Substitutions in a minibinder against a winged helix-turn-helix regulator

The target, a winged helix-turn-helix transcriptional regulator from Pseudoclavibacter: MTQQSEDSQGPLPRITDAGFRLHYATSLFDRLIDDYLRAEWQLPATQFYALMALAAAGKEKLSVREIAEQLGISRAAAATRTRTLVEVGFASLYQDPNDRRTQRVALTERGARRLTEAWQGLDTFENALLTGIDERSLLQRINVLIDNARDVAAARQAREAR

The starting design, a minibinder of 73 residues: SDSEKYWNVVIDIYFIKILSDLTPEQAKRLKKIVDKLKTMSEEEQKAYLEELAKDGDKKIAEFAKKMLRVLFG

Backbone model:
């Protein structure tokens, strides 16, 4: 009997188990956040996160590509979310002064006001979801995962371009 | 005012974005700065951020410079 055999009896989860649990956790968070925002602020979570991305730009107008990058979604999904925000009056389209084929997006006053209204209550709600978790440590691990995912995606795109 | 409330949201978004890059000490200090900013008028916020942009702590200075660009640039 060795100490090594006791150490090996408590292995880290297999990669597929970690991936499944991450997917499950994000699915639960997404549903709960969306339910909360719709019930309390009449604001779908997809709109809320798009408003955040535009607010983070301040006075700058973002292209659909830049919105997709900020949200970690496809350009097609970002375009769809942009069209929805324009339809509901939360964003406006502008022509890029240096490239007439590029449209840029900025919040309207209505969009900024809606984001501000929803922001007040969301902080408390999210704190409940993170009870017992060291938020800085969690974010550090998540950022490493995001960086790894970006590296894998870039490597795959480079191979495919050849 | 409504614009001050919105700008406080923008400040929060940037604080959240950099939180993982901060030491515990930096996070505590920046939290205090953010809370203080939220008690200020726009004119006071700009002046305070201009002072912070010269801070010896590079993370604090970077945050302040970004906020000046986003909110007042």
């Amino acid at each position: 009997m060795t100490q090594q055999s006791e150490d090996s009896q408590g292995p880290l989860p297999r990669i597929t188990d970690a991936g499944f649990r991450l997917h499950y956790a994000t699915s639960l968070f997404d549903r709960l956040i969306d339910d909360y925002l719709r019930a309390e602020w009449q604001l779908p979570a997809t709109q809320f996160y798009a408003l955040m991305a535009l607010a983070a730009a301040g006075k700058e107008k973002l292209s659909v590509r830049e919105i997709a990058e900020q949200l970690g979604i496809s350009r097609a999904a970002a375009a769809t979310r942009t069209r929805t925000l324009v339809e509901v009056g939360f964003a406006s389209l502008y022509q890029d002064p240096n490239d007439r084929r590029t449209q840029r997006v900025a919040l309207t006053e209505r969009g900024a006001r809606r984001l501000t209204e929803a922001w007040q209550g969301l902080d408390t709600f999210e704190n409940a979801l993170l009870t017992g978790i060291d938020e800085r440590s969690l974010l550090q691990r998540i950022n490493v995962l995001i960086d790894n995912a970006r590296d894998v995606a870039a490597a795959r795109q480079a191979r495919e371009a050849r | 005012s409504d614009s001050e409330k919105y700008w406080n949201v923008v400040i929060d978004i940037y604080f959240i974005k950099i939180l993982s890059d901060l030491t515990p000490e930096q996070a505590k200090r920046l939290k205090k700065i953010v809370d203080k900013l939220k008690t200020m008028s726009e004119e006071e916020q700009k002046a305070y951020l201009e002072e912070l942009a010269k801070d010896g702590d590079k993370k604090i200075a970077e945050f302040a410079k970004k906020m000046l660009r986003v909110l007042f640039g």

The site on the target is mostly helical. It includes a nonpolar patch formed by Met52, Ala55, Ala56, Leu107, Ala112, Leu115 and Trp119, a loop from Gly58 to Glu60, and a helical stretch from Glu135 to Asn143. The starting binder meets the target mainly through its first helix. All structures and binding outcomes here are computed rather than measured. Each mutant is made from the best design so far and compared with it, and every substitution is in the binder.

1. Does binding go down when Tyr6 to Val and Ser20 to Ile are made together in the first helix? Prediction: Yes, it is expected to go down. Tyr6 rests against target Ala55, Leu107 and Ala112, while Ser20 only grazes target Leu139 and Asn143. The mutant cannot be placed reliably on the target. Valine may be too short to replace the ring, but the two effects cannot be separated, and neither substitution is kept.

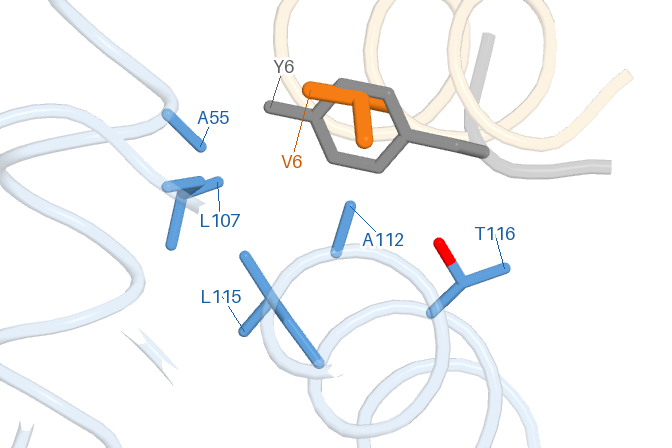
Tyr6 to Val near target Ala55, Leu107 and Ala112, with the old side chain gray, the new one orange and target residues blue. The close-ups each come from a single predicted structure, whose polar contacts are dashed; the text counts only contacts that most of the models share.

2. Does Lys17 to Leu enhance affinity over the starting design? Prediction: No, computed affinity is comparable. Either side chain at this first-helix position only brushes target Ala56 and Gln70, so leucine seems to find little to bury. Binder Tyr14 loses its packing and hydrogen bond with target Ala56, at no evident cost. Lys17 stays.

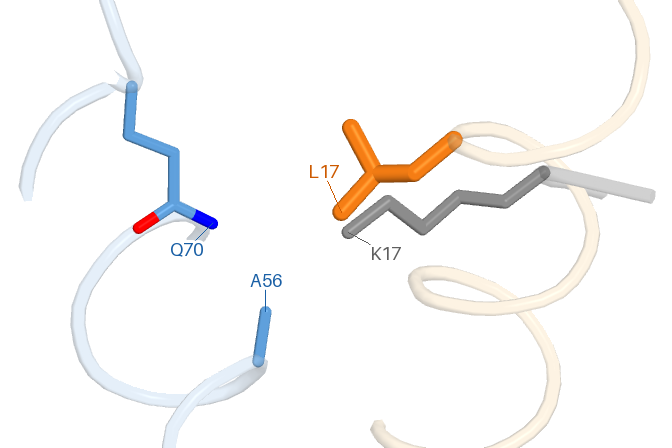
Lys17 to Leu beside target Ala56 and Gln70.

3. Does Leu22 to Gly, in the loop after the first helix, strengthen binding? Prediction: No, modelled binding stays about the same. The backbone of Leu22 hydrogen-bonds to target Arg136, whereas glycine makes no lasting contact, and binder Tyr14 again lets go of target Ala56. These contacts appear dispensable here. The starting design remains the best so far.

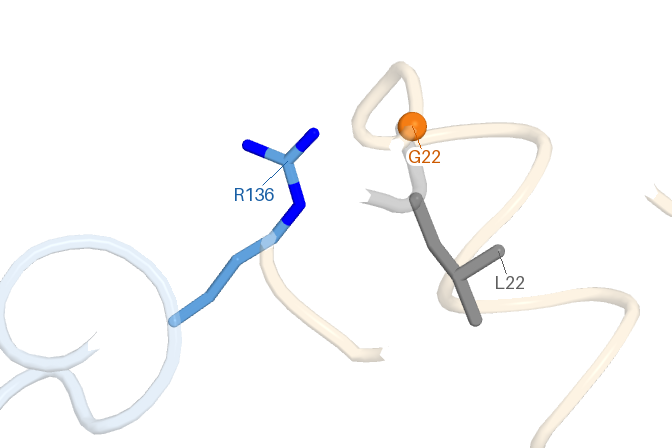
Leu22 to Gly beside target Arg136.

4. Is it true that the Ile13 to Glu mutant binds more poorly? Prediction: Yes, it is expected to bind far more poorly. From the first helix, Ile13 nestles against target Met52, Ala56 and Trp119; with glutamate, no dependable bound arrangement emerges. Burying a charge among these nonpolar groups probably strips it of water without offering a partner in return. Ile13 stays.

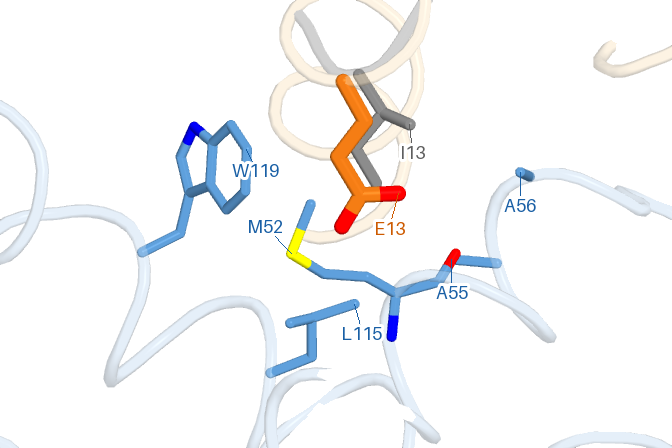
Ile13 to Glu, laid onto the earlier design's pose, with target Met52, Ala56 and Trp119.

5. Is the Asp12 to Leu mutant worse at binding than the best design so far? Prediction: Yes, it is computed to be far worse. Asp12, in the first helix, lies against target Trp119 and hydrogen-bonds to it. Leucine's side chain cannot form that bond, but the mutant's position on the target is too uncertain to establish this as the cause. Asp12 stays.

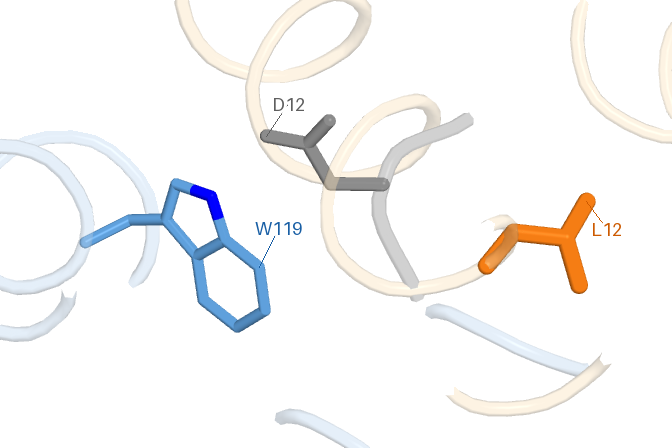
Asp12 to Leu, laid onto the earlier design's pose, with target Trp119.

6. Val9 to Leu with Ser20 to Gly: good or bad for binding? Prediction: Good, predicted affinity rises. Leu9 meets the same target residues as valine, Leu115, Thr116 and Trp119, and may fill the space better. Gly20 lightly skims the target helix from Arg136 to Asn143. Elsewhere, binder Arg69 gains a salt bridge to target Glu60, and the backbones of binder Val70 and Leu71 gain hydrogen bonds to target Lys59. Binder Asp12 and Ile13 lose contact with target Trp119 and Met52, respectively. This mutant alone cannot apportion the credit, and both substitutions are carried forward.

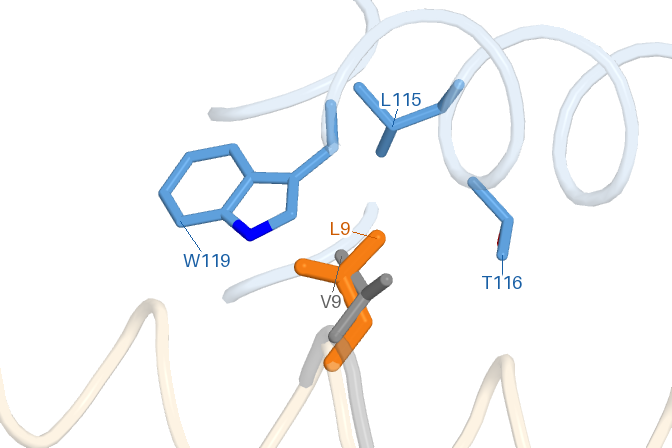
Val9 to Leu among target Leu115, Thr116 and Trp119.

7. Does binding fall after Trp7 to Glu and Pro24 to Gln? Prediction: Yes, modelled binding falls. Trp7, in the first helix, leans on target Gly58 and Lys59, a contact glutamate does not maintain. Pro24, in the second helix, sits against target Arg136, which glutamine hardly touches. Either loss of packing could be responsible, and neither substitution is kept.

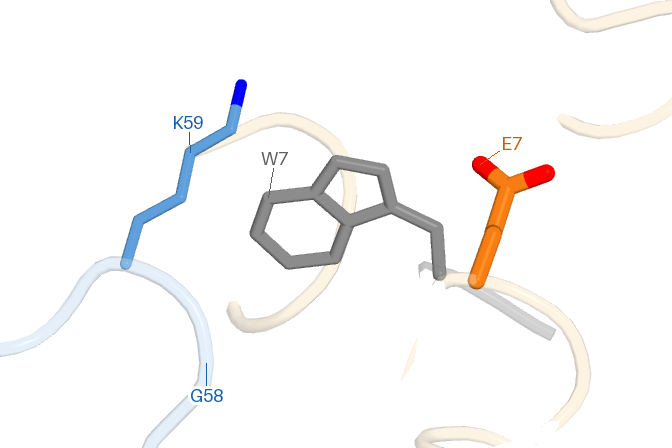
Trp7 to Glu beside target Gly58 and Lys59.

8. Does Tyr14 to Asn, in the first helix, enhance affinity? Prediction: Yes, computed affinity is greatly enhanced. In the best design so far, Tyr14 has no persistent contact with the target. Asparagine hydrogen-bonds to the backbone of target Ala56, suggesting that a short amide suits this spot better than a bulky ring. Asn14 is carried forward.

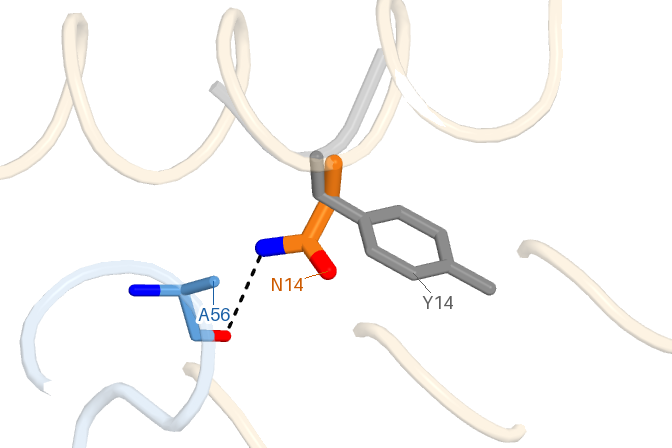
Tyr14 to Asn beside target Ala56.

9. Does Tyr6 to Gln strengthen binding? Prediction: No, binding is expected to get much weaker. Tyrosine spans target Ala55, Leu107 and Ala112, but glutamine keeps only Ala112. Binder Trp7 also comes away from target Gly58, and binder Val10 from target Ala55. The ring probably helps seat this whole end of the helix, and Tyr6 stays.

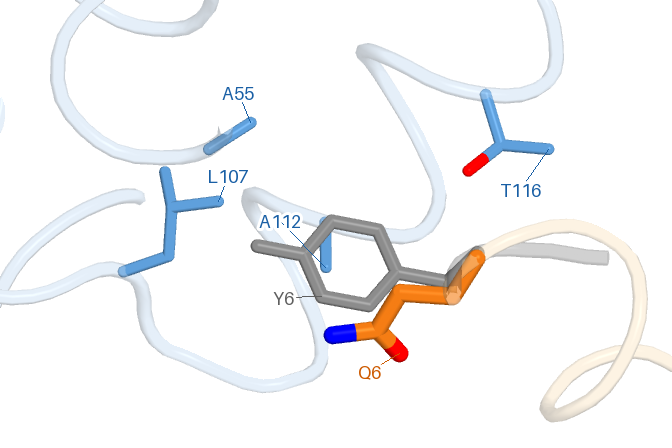
Tyr6 to Gln near target Ala55, Leu107 and Ala112.

10. Is it true that the Leu9 to Phe mutant binds more poorly? Prediction: Yes, its modelled binding is poorer. Phenylalanine retains leucine's contacts with target Leu115, Thr116 and Trp119. However, binder Tyr6 trades target Ala55 and Leu107 for Thr116, and binder Val10 loses target Ala55. The larger side chain seems to fit at its neighbours' expense. Leu9 stays.

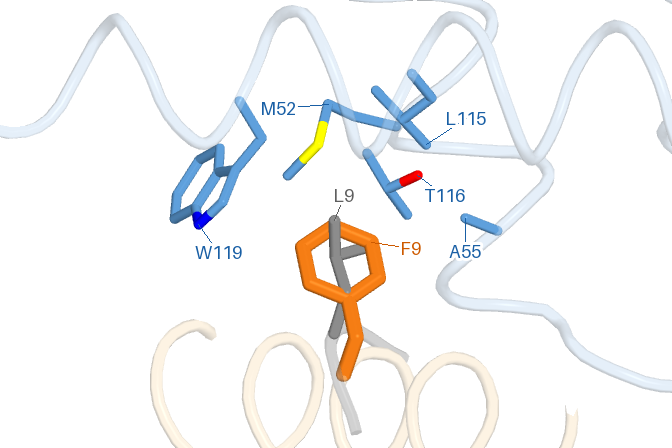
Leu9 to Phe among target Ala55, Leu115, Thr116 and Trp119.

11. Is the Ile16 to Leu mutant worse at binding? Prediction: Yes, it is predicted to be far worse. Ile16, in the first helix, rests on target Trp119, while the mutant yields no trustworthy complex. The two side chains share their size and nonpolar character, and the contacts do not explain so large a drop. Leucine is not kept.

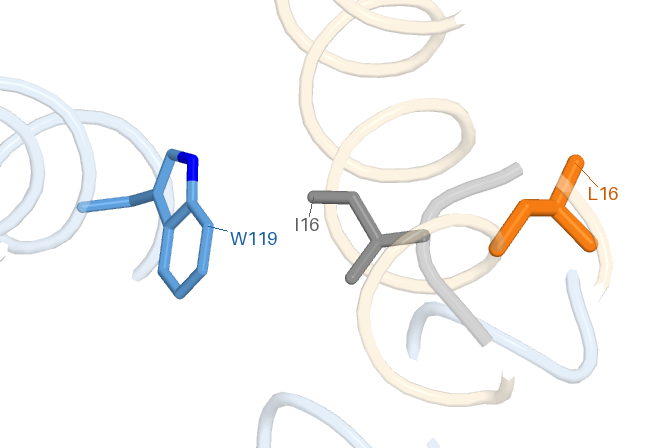
Ile16 to Leu beside target Trp119.

12. Tyr6 to Asp: good or bad for binding? Prediction: Bad, computed binding drops sharply. The mutant cannot be positioned with confidence. Short, charged aspartate is presumably a poor match for target Ala55, Leu107 and Ala112, the nonpolar surface that tyrosine covers. Tyr6 stays.

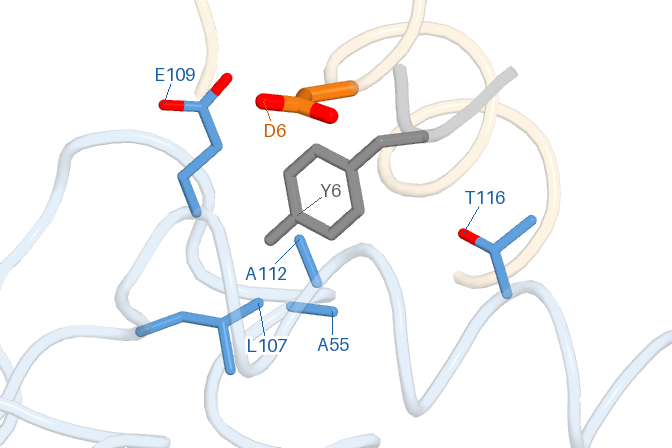
Tyr6 to Asp near target Ala55, Leu107, Glu109 and Ala112.

13. Does binding go down after Asp21 to Ser, at the end of the first helix? Prediction: No, it is expected to stay level. Aspartate's hydrogen bond to target Asn143 gives way to a glancing contact, and binder Pro24 leaves target Arg136. Water may readily replace such a hydrogen bond, which would limit its worth. With nothing gained, Asp21 stays.

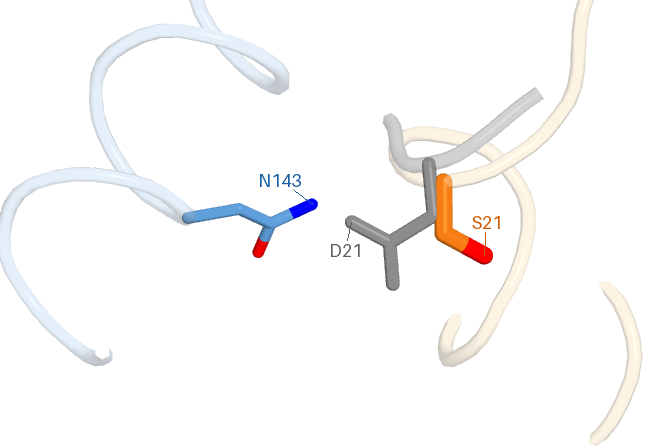
Asp21 to Ser beside target Asn143.

14. Does Asn14 to Met enhance affinity? Prediction: No, modelled affinity is greatly diminished. Methionine lies against target Ala56 but lacks asparagine's hydrogen bond to its backbone. Taken with the tyrosine comparison, this suggests that the position calls for a compact side chain with a well-placed polar group. Asn14 stays.

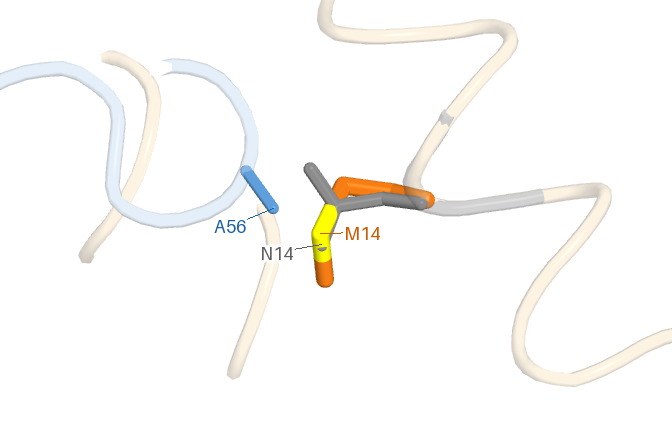
Asn14 to Met beside target Ala56.

15. Does Lys17 to Arg strengthen binding? Prediction: No, computed binding stays about the same. Lys17 now hydrogen-bonds to target Gln70, and arginine preserves that bond while adding contact with target Ala56. The two long, positive side chains appear to do much the same job. Lys17 stays.

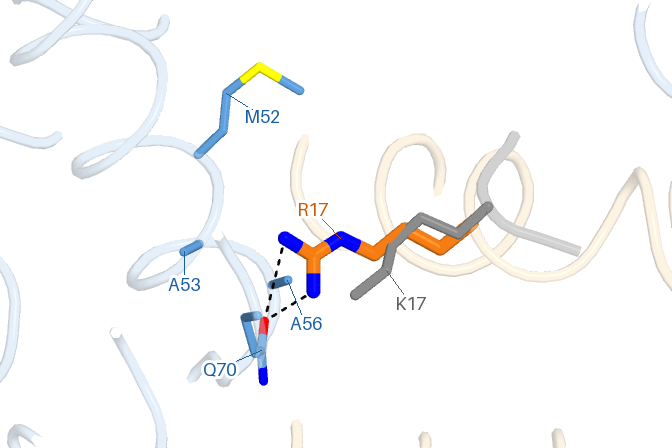
Lys17 to Arg near target Ala56 and Gln70.

16. Is it true that Phe72 to Asn, in the fourth helix, makes binding poorer? Prediction: Yes, it is expected to be far poorer. Phe72 only grazes target Lys59, and asparagine holds no regular contact, although binder Glu42 gains a salt bridge to that lysine. These contacts do not account for the loss; the ring might instead support the binder's own fold. Phe72 stays.

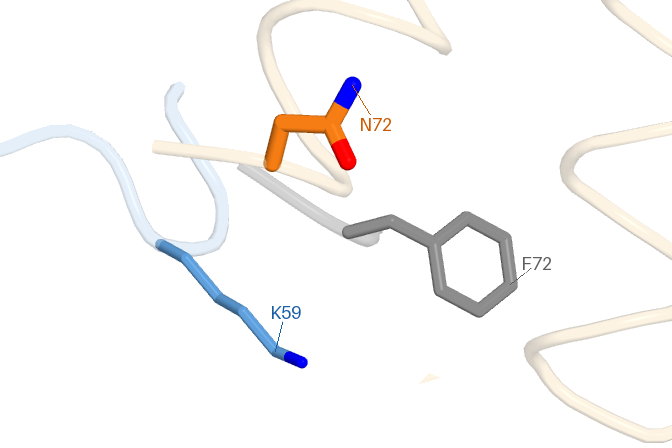
Phe72 to Asn beside target Lys59.

17. Is a mutant combining Tyr6 to Leu and Lys17 to Arg worse at binding? Prediction: Yes, it is computed to be far worse. Leu6 keeps target Ala112 but loses Ala55 and Leu107, while Arg17 again meets target Ala56 and Gln70. Since arginine alone makes little difference, leucine is the likely cause: being nonpolar seems insufficient without the ring's reach. Neither substitution is kept.

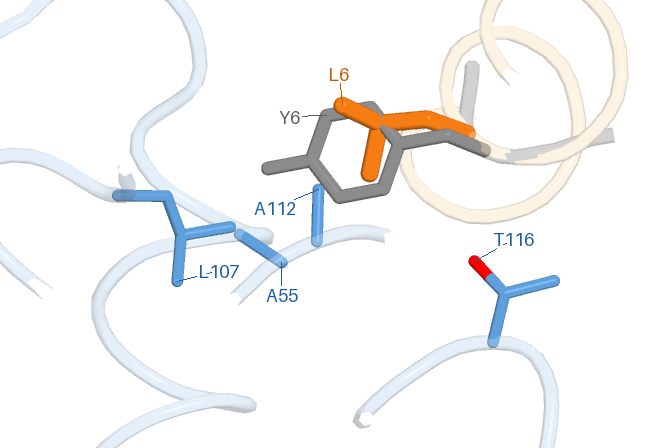
Tyr6 to Leu near target Ala55, Leu107 and Ala112.

18. Ile16 to Lys: good or bad for binding? Prediction: Good, predicted affinity rises. Isoleucine's packing against target Trp119 is exchanged for a salt bridge with target Asp123. Lysine's long, flexible chain carries a positive charge to this acidic neighbour of the nonpolar patch, which plausibly outweighs the lost packing. Lys16 is carried forward.

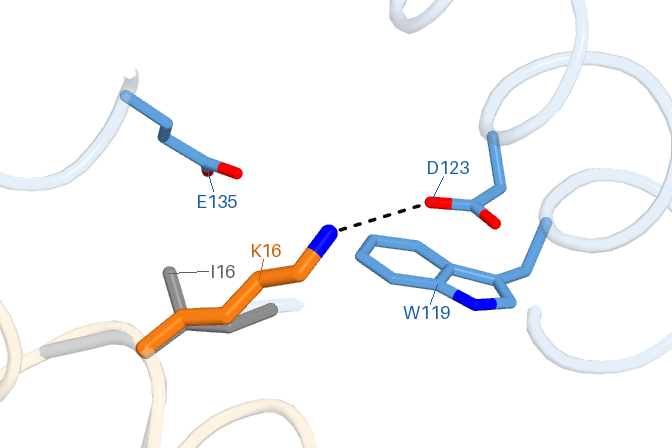
Ile16 to Lys near target Trp119, Asp123 and Glu135.

19. Does binding go down after Gly20 to Ser? Prediction: Yes, modelled binding goes down. Where glycine only skims the surface, serine presses on target Leu139 and Gln140 and hydrogen-bonds to target Asn143 and, through its backbone, Gln140. Binder Asp21 loses its bond to Asn143, though that loss is tolerated in mutant 13. The added contacts bring no net benefit, perhaps because even a small side chain crowds this spot. Gly20 stays.

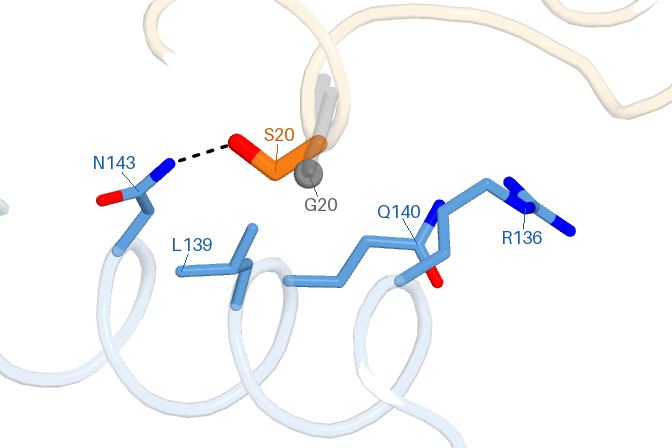
Gly20 to Ser near target Arg136, Leu139, Gln140 and Asn143.

The best design overall is mutant 18, which is predicted to bind far better than the start and has a confidently modelled interface. It carries Val9 to Leu, Tyr14 to Asn, Ile16 to Lys and Ser20 to Gly.

Its sequence: SDSEKYWNLVIDINFKKILGDLTPEQAKRLKKIVDKLKTMSEEEQKAYLEELAKDGDKKIAEFAKKMLRVLFG

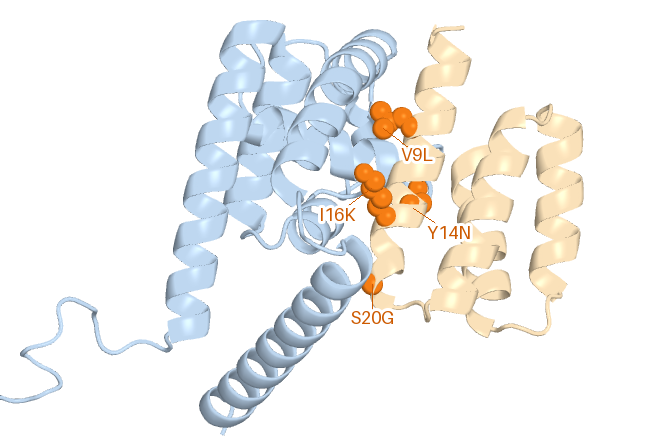
The whole final complex, with the target pale blue, the binder pale orange and side chains that differ from the start as orange spheres.

The predictions favor a first helix with a closely fitted nonpolar face: tyrosine at binder position 6 across target Ala55, Leu107 and Ala112, a medium-sized side chain such as leucine at 9 against target Leu115, Thr116 and Trp119, and isoleucine at 13 against target Met52 and Ala56. Around that face, they favor asparagine at 14 for the backbone of target Ala56, lysine at 16 for target Asp123, and glycine at 20.

The target's Gly58 to Glu60 loop is met by binder Trp7, the backbone of binder Val70, and salt bridges from binder Lys66 and Arg69, though none of these is tested alone. Binder Asp12 and Phe72 look worth keeping despite little direct contact in the final model, while positions 17, 21 and 22 tolerate the substitutions tried.

The predictions argue against replacing the ring at 6 with a smaller or charged side chain, and against phenylalanine at 9, a negative charge at 13, a bulky residue at 14, leucine at 12 or 16, and even the modest bulk of serine at 20.